# Mutating a minibinder against a Planctomycetota repressor

The target is a transcriptional repressor from a Planctomycetota bacterium.

Target sequence: MHPQFGPPSSKCVRDCKRIRSDLESPVMRKTRQREAILAVLSGERRPLTPTEIVGLADQAVPGINLATVYRNLKLLAETGQVISVECFGQTARYEVAGLDHHHHFLCEDCDRLFDLPGCVEDFESIAPRGFEVRRHHVQLAGRCDECAAG

Starting binder: MKVTKEEYNEFNKLSMKFLQEKAKELAAAKSPEEKEKVIEEMKEFAEKEIRIYYPEDEAEKRIKELKKADEFLDIAQMLDDAYDAAQDILDSQ

This is the structural model for those sequences.
Amino acid sequence: MHPQFGPPSSKCVRDCKRIRSDLESPVMRKTRQREAILAVLSGERRPLTPTEIVGLADQAVPGINLATVYRNLKLLAETGQVISVECFGQTARYEVAGLDHHHHFLCEDCDRLFDLPGCVEDFESIAPRGFEVRRHHVQLAGRCDECAAG
Amino acid sequence: MKVTKEEYNEFNKLSMKFLQEKAKELAAAKSPEEKEKVIEEMKEFAEKEIRIYYPEDEAEKRIKELKKADEFLDIAQMLDDAYDAAQDILDSQ
């Protein structure tokens, strides 16, 4: 029994804390939004368009705006946590940074971009004699297994 | 201007659709002129949103910066700033 002894503030403090805990501060909102976006990218394990990201993040942050997604993608890319992937002149997609060297496959039917775990390493044989290959980027397009099955 | 939760949600749906359309149009643009048209349409939209969510003196300052923008992501960032301000108003009510 901790009755209403002492200042009325003891009971008011508990009620105020319940009311205050229901409020979301601007910092908490921005952190939740960024964490939701990063969680989506980590969980999907493939490059996603901003439109795909906003749709998936909506479950964790209802009503998240596409402008918010673009802002956070810019910030995450600037801090090296996310990289942008451009494929066949289409809208940029984004995936978590730090993955091992890999390439990409575009499904032309469903428009998803997939990570390819393998690497083709014989690029020296197709370079002109005397040229030094220092880096490469491989992009494939076609139909993914789900679309090819249907 | 006073912003209700329902007004914000309605505006949010409209801005979502608009940004999706402009991102597709920008990616499909094949000339500098086509890209400039998309950017100008985004600036027109963003100016309206800024005027909704900011007091007049703050809105005019942000619109001056908006007129200098020439990239999709800069305009999207300025829109997100406006939506963040709207959410602050809603959280304070």

All structures and binding outcomes here come from computation, not measurement.

## Round 1

Q: What does L19G+D81Y do? Binder Leu19, in helix 1, rests against target Leu66 and Ala67, while Asp81, in helix 4, forms a salt bridge with target Arg71.

A: The pair is predicted to be severely damaging, and the variant cannot be placed reliably on the target. Glycine removes a hydrophobic contact and tends to loosen helices, while tyrosine gives up the charge pairing. Either could contribute.

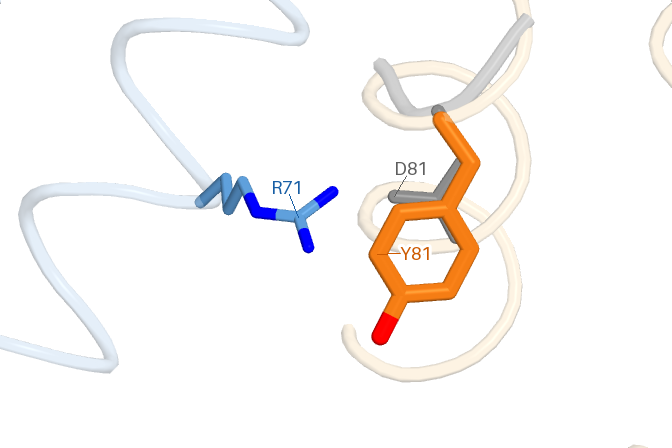
D81Y near target Arg71, overlaid on the parent's pose, with the old side chain gray, the new one orange and target residues blue. Only one of the repeated predictions is pictured each time, with dashes for its possible hydrogen bonds; some don't hold up in repeat predictions, and the text doesn't count them.

## Round 2

Q: How does A27L fare? Ala27, in binder helix 1, just grazes the target loop of Gly89, Gln90 and Thr91.

A: The variant is expected to be a much weaker binder, with no dependable binding geometry. Leucine probably needs more room than this loop leaves.

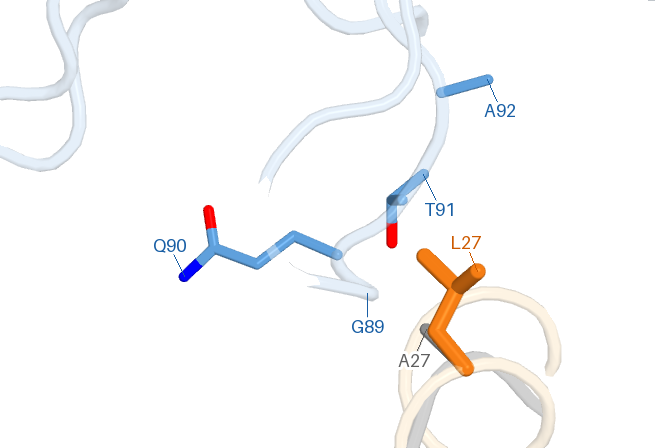
A27L beside target Gly89, Gln90 and Thr91, overlaid on the parent's pose.

## Round 3

Q: What about L79I+Q87W, both in binder helix 4? Leu79 brushes target Ala67, and Gln87 lies against target Arg29.

A: This is a far poorer predicted binder, and its placement is uncertain. One mutation adds branching near the backbone and the other a large ring, but their effects cannot be separated here.

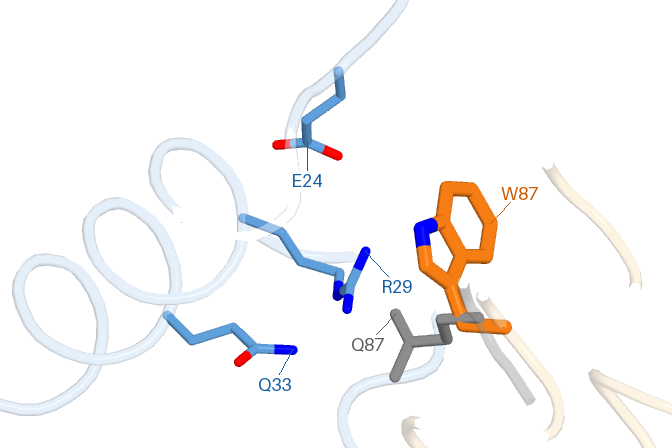
Q87W near target Glu24, Arg29 and Gln33, overlaid on the parent's pose.

## Round 4

Q: What happens with D81R, which reverses the charge of the binder aspartate paired with target Arg71?

A: The mutation is predicted to be damaging. Arg81 finds no lasting partner, and binder Gln20 loses contact with target Leu66. Repulsion between the two arginines is a plausible cause.

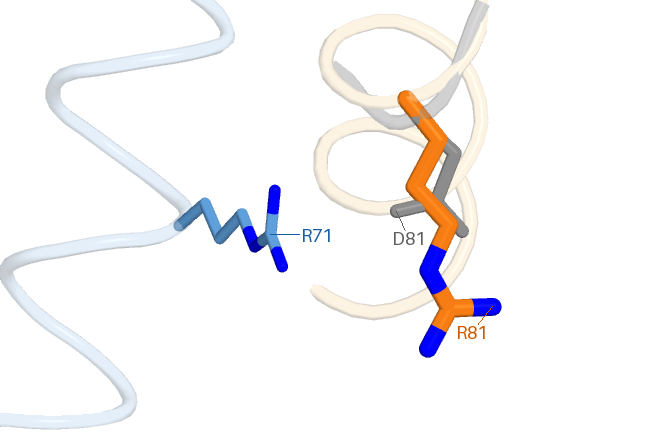
D81R beside target Arg71.

## Round 5

Q: And D81S, which replaces that same partner of target Arg71 with a small, neutral residue?

A: It is predicted to be tolerated, with no real gain, so the parent stays. Ser81 makes no consistent target contact. The salt bridge thus seems dispensable, suggesting that arginine's problem is its charge or size.

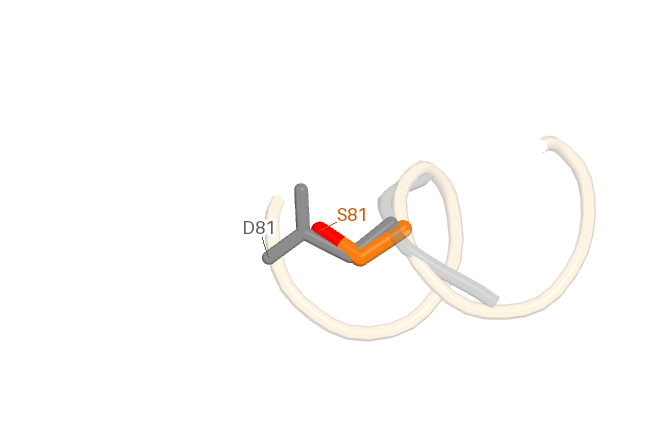
D81S, with the parent overlaid on the variant's pose and no target residue close enough to draw.

## Round 6

Q: What does Q20V+A23L do in binder helix 1? Gln20 sits against target Thr51 and Leu66, while Ala23 lightly touches target Tyr70 and Thr91.

A: The variant is expected to bind far more weakly, and no trustworthy complex emerges. Valine lacks glutamine's reach and polarity, and leucine may crowd the target, though neither is tested alone.

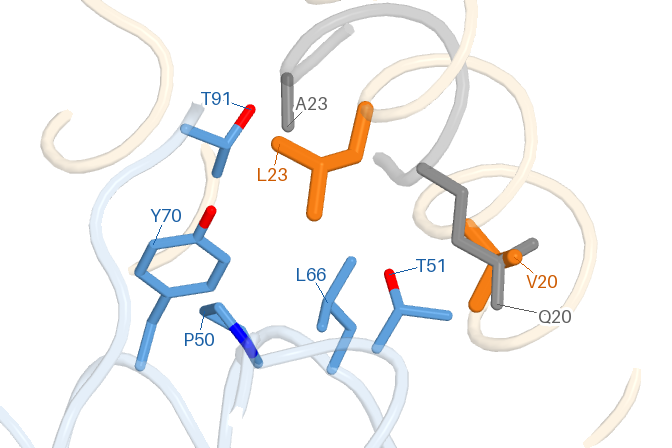
Q20V+A23L near target Thr51, Leu66, Tyr70 and Thr91.

## Round 7

Q: How about Q20M+Y83W? Binder Gln20 meets target Thr51 and Leu66, and Tyr83, in helix 4, leans on target Asn65 and Ala67.

A: These mutations are predicted to be highly damaging, leaving the binder's position unresolved. Methionine lacks glutamine's hydrogen-bonding amide, and tryptophan may be too broad for its site. The blame could lie with either or both.

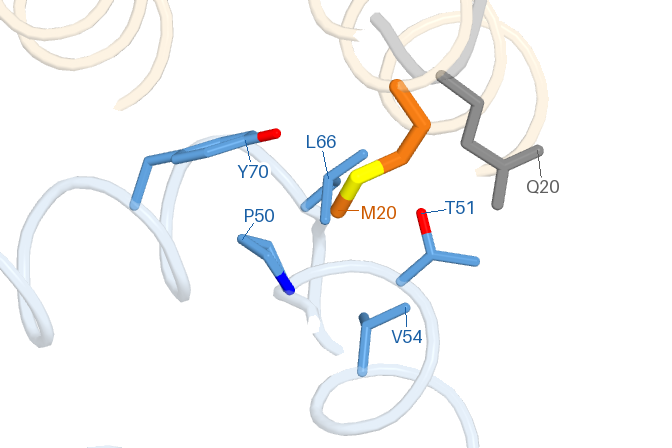
Q20M near target Thr51, Val54 and Leu66, overlaid on the parent's pose.

## Round 8

Q: What comes of Q77A? Gln77, in binder helix 4, lies against target Arg71 and hydrogen-bonds to it through the backbone.

A: The mutation is predicted to be advantageous, and this variant becomes the parent. Ala77 keeps both interactions. Binder Gln20 gains a hydrogen bond to target Thr51 while leaving Leu66, and binder Asp80 gains one to the backbone of target Thr68. The long side chain is apparently unnecessary, and alanine may steady the helix or let it settle more snugly.

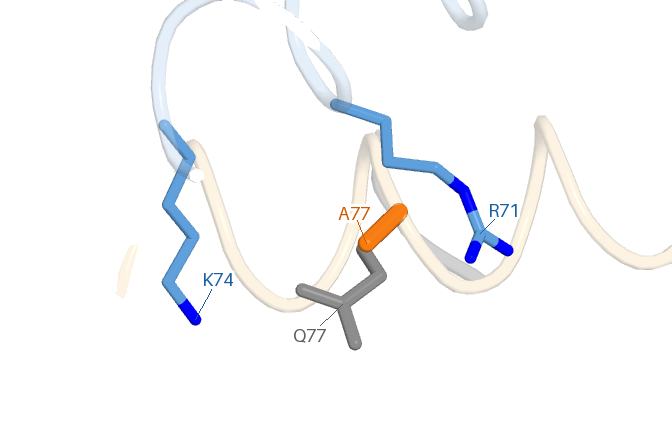
Q77A beside target Arg71 and Lys74.

## Round 9

Q: What does A27L do on this parent, where binder Ala27 nestles against target Gln90 and Thr91?

A: Again the result is a much poorer predicted binder with no reliable placement. The same outcome on two parents supports the idea that space here is tight.

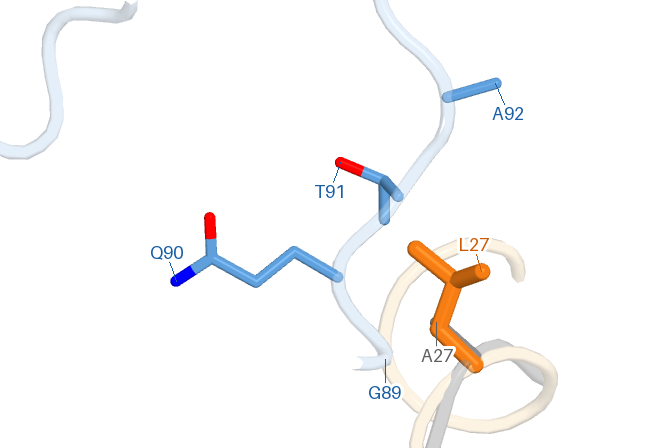
A27L beside target Gly89, Gln90 and Thr91, overlaid on the parent's pose.

## Round 10

Q: What follows from Y8H+E49H? Neither Tyr8, in binder helix 1, nor Glu49, in helix 2, has a persistent target contact.

A: The variant is expected to be a stronger binder and takes over as parent, retaining Q77A. Neither histidine engages the target consistently. Binder Leu79 now rests on target Ala67, while binder Asn12 loses its packing against target Asn65. These contacts do not explain the gain, and neither mutation can be credited alone.

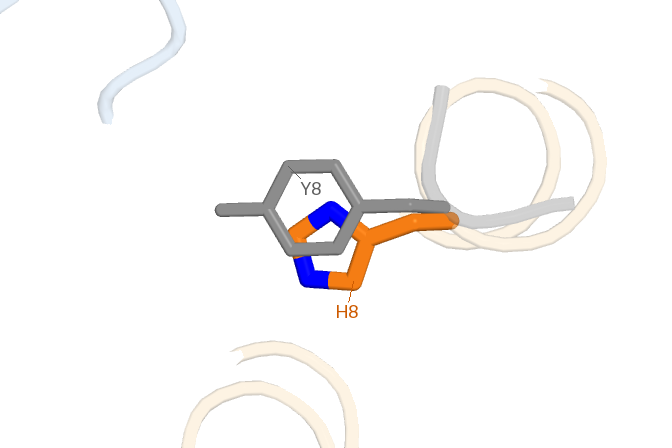
Y8H, with no target residue close enough to draw.

## Round 11

Q: How does M16I+I52K fare? Met16, in binder helix 1, covers target Val54 and Leu66, while Ile52, in helix 2, has no regular target partner.

A: The pair is predicted to be tolerated, without displacing the parent. Ile16 reaches only Leu66, and Lys52 stays unengaged. Binder Ser15 loses its hydrogen bond to target Asn65, while binder Gln20 gains packing against target Thr51, so the changes may offset each other.

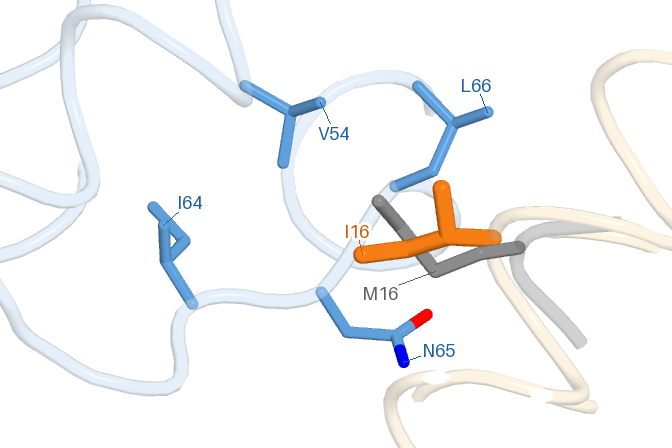
M16I near target Val54, Asn65 and Leu66.

## Round 12

Q: What about F72V? Phe72, in binder helix 4, sits against the ring of target Tyr70.

A: This variant is a poorer predicted binder. Val72 still touches Tyr70. At target Asn65, binder Ser15 loses its hydrogen bond and binder Asn12 gains one through the backbone. Valine probably covers the tyrosine less fully than an aromatic ring does, and it also suits helices less well.

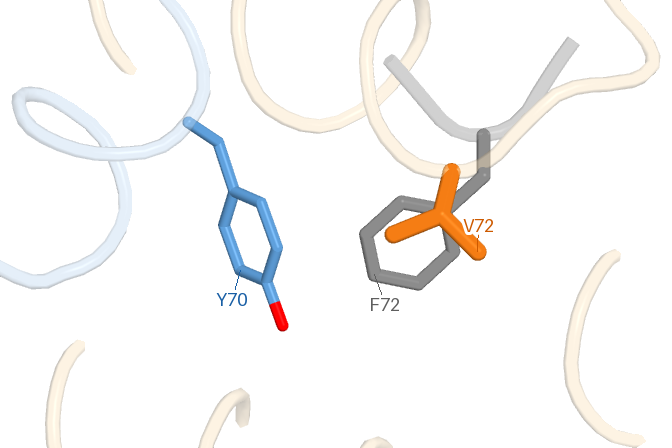
F72V beside target Tyr70.

## Round 13

Q: What does Q87W do alone, replacing the binder glutamine that lies along target Arg29?

A: Predicted binding is essentially unchanged, and the parent stands. Trp87 touches target Arg29 and Gly63, and binder Asp88 picks up target Pro26. However, hydrogen bonds from binder Asn12 to the Gly63 backbone and from Ser15 to target Asn65 disappear, perhaps cancelling any benefit.

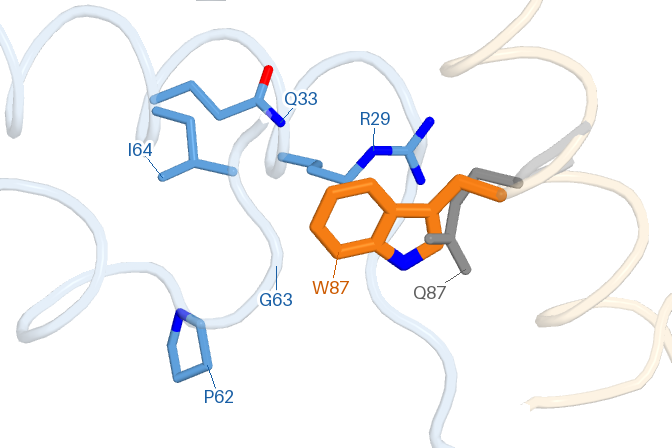
Q87W near target Arg29, Gln33 and Gly63.

## Round 14

Q: And K24R+D88W? Lys24, in binder helix 1, skims target Thr91, while Asp88, in helix 4, forms a salt bridge with target Arg29.

A: A weaker binder is expected. Arg24 still only skims Thr91. Trp88 rests on target Pro26 with no salt bridge, and binder Gln87 loses touch with Arg29. The weakened hold on Arg29 is the likelier cause, although D88W is not isolated.

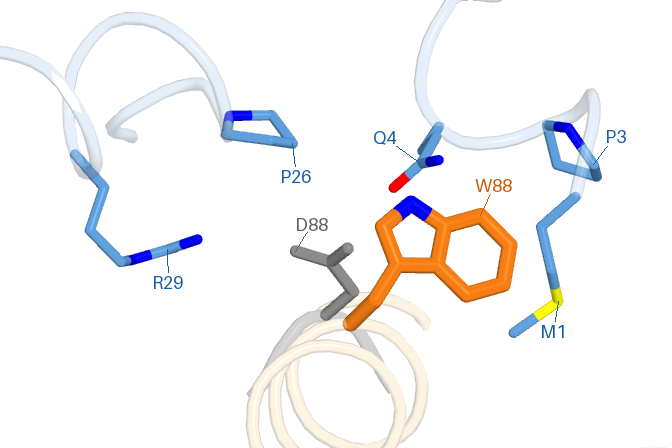
D88W near target Pro26 and Arg29.

## Round 15

Q: What happens with M16I alone, at the binder methionine spanning target Val54 and Leu66?

A: It is predicted to be tolerated but is not carried forward. Ile16 keeps only Leu66, and binder Gln20 gains packing against target Thr51. The hydrogen bonds from binder Asn12 to target Gly63 and from Ser15 to target Asn65 are lost. A shorter hydrophobic side chain seems sufficient here.

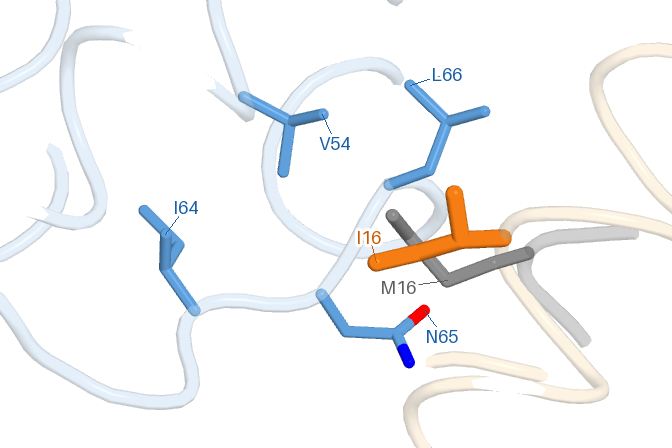
M16I near target Val54, Asn65 and Leu66.

## Round 16

Q: What does M16I+L79I do? Binder Met16 contacts target Val54 and Leu66, and Leu79 contacts target Ala67.

A: Binding is expected to stay about level, so the parent remains. Ile16 holds Leu66 and Ile79 holds Ala67, apparently preserving enough hydrophobic contact. Binder Asn12 trades its hydrogen bond to target Gly63 for a backbone one with Asn65, and binder Ala77 loses its packing against target Arg71. Both mutations from round 3 are therefore tolerated separately on this parent, leaving that earlier loss unexplained.

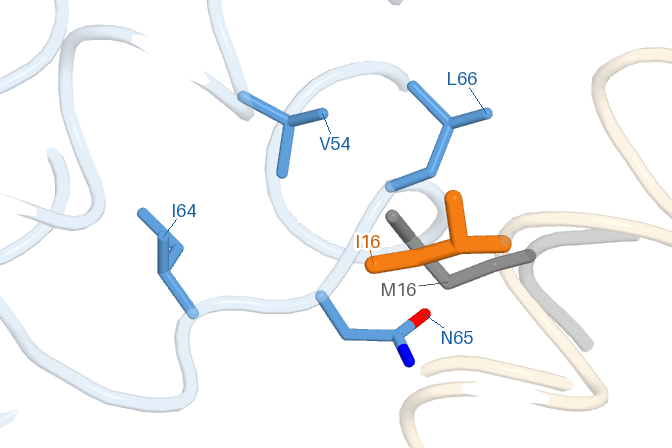
M16I near target Val54, Ile64 and Leu66.

## What this target wants

The best design is the round 10 variant, Y8H+E49H+Q77A, a far better predicted binder than the starting design, with a confidently modelled interface.

Final binder: MKVTKEEHNEFNKLSMKFLQEKAKELAAAKSPEEKEKVIEEMKEFAEKHIRIYYPEDEAEKRIKELKKADEFLDIAAMLDDAYDAAQDILDSQ

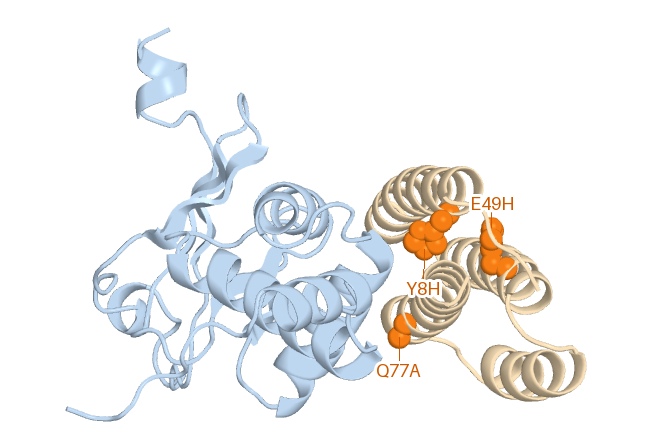
The final complex, with the target pale blue, the binder pale orange and the side chains that differ from the start as orange spheres.

The predictions favor hydrophobic cover from binder helices 1 and 4 over target Val54, Leu66, Ala67 and Tyr70. Binder Met16, Leu19, Phe72, Leu73, Ala76 and Leu79 supply it. Isoleucine serves at 16 and 79, while 72 prefers phenylalanine to valine. Alanine suits 27, against the target's Gln90 and Thr91, and 77, against its Arg71.

Acidic binder residues meet the target's positive charges: Asp74 pairs with Lys74, Asp80 with Arg71, Asp84 with Arg29 and Lys30, and Asp88 and Asp91 with Arg29. Most are not varied, so their importance is inferred from contacts, and the salt bridge from Asp81 appears optional. Binder Asn12 and Ser15 add hydrogen bonds to target Asn65, though Ser15's can be lost at little predicted cost.

The predictions argue against leucine at binder position 27, arginine at 81 and valine at 72. Replacing Leu19, Gln20, Ala23, Tyr83 or Asp88 also calls for caution, though that evidence comes only from paired mutations. The histidines at 8 and 49 are favored together, for reasons the interface does not reveal.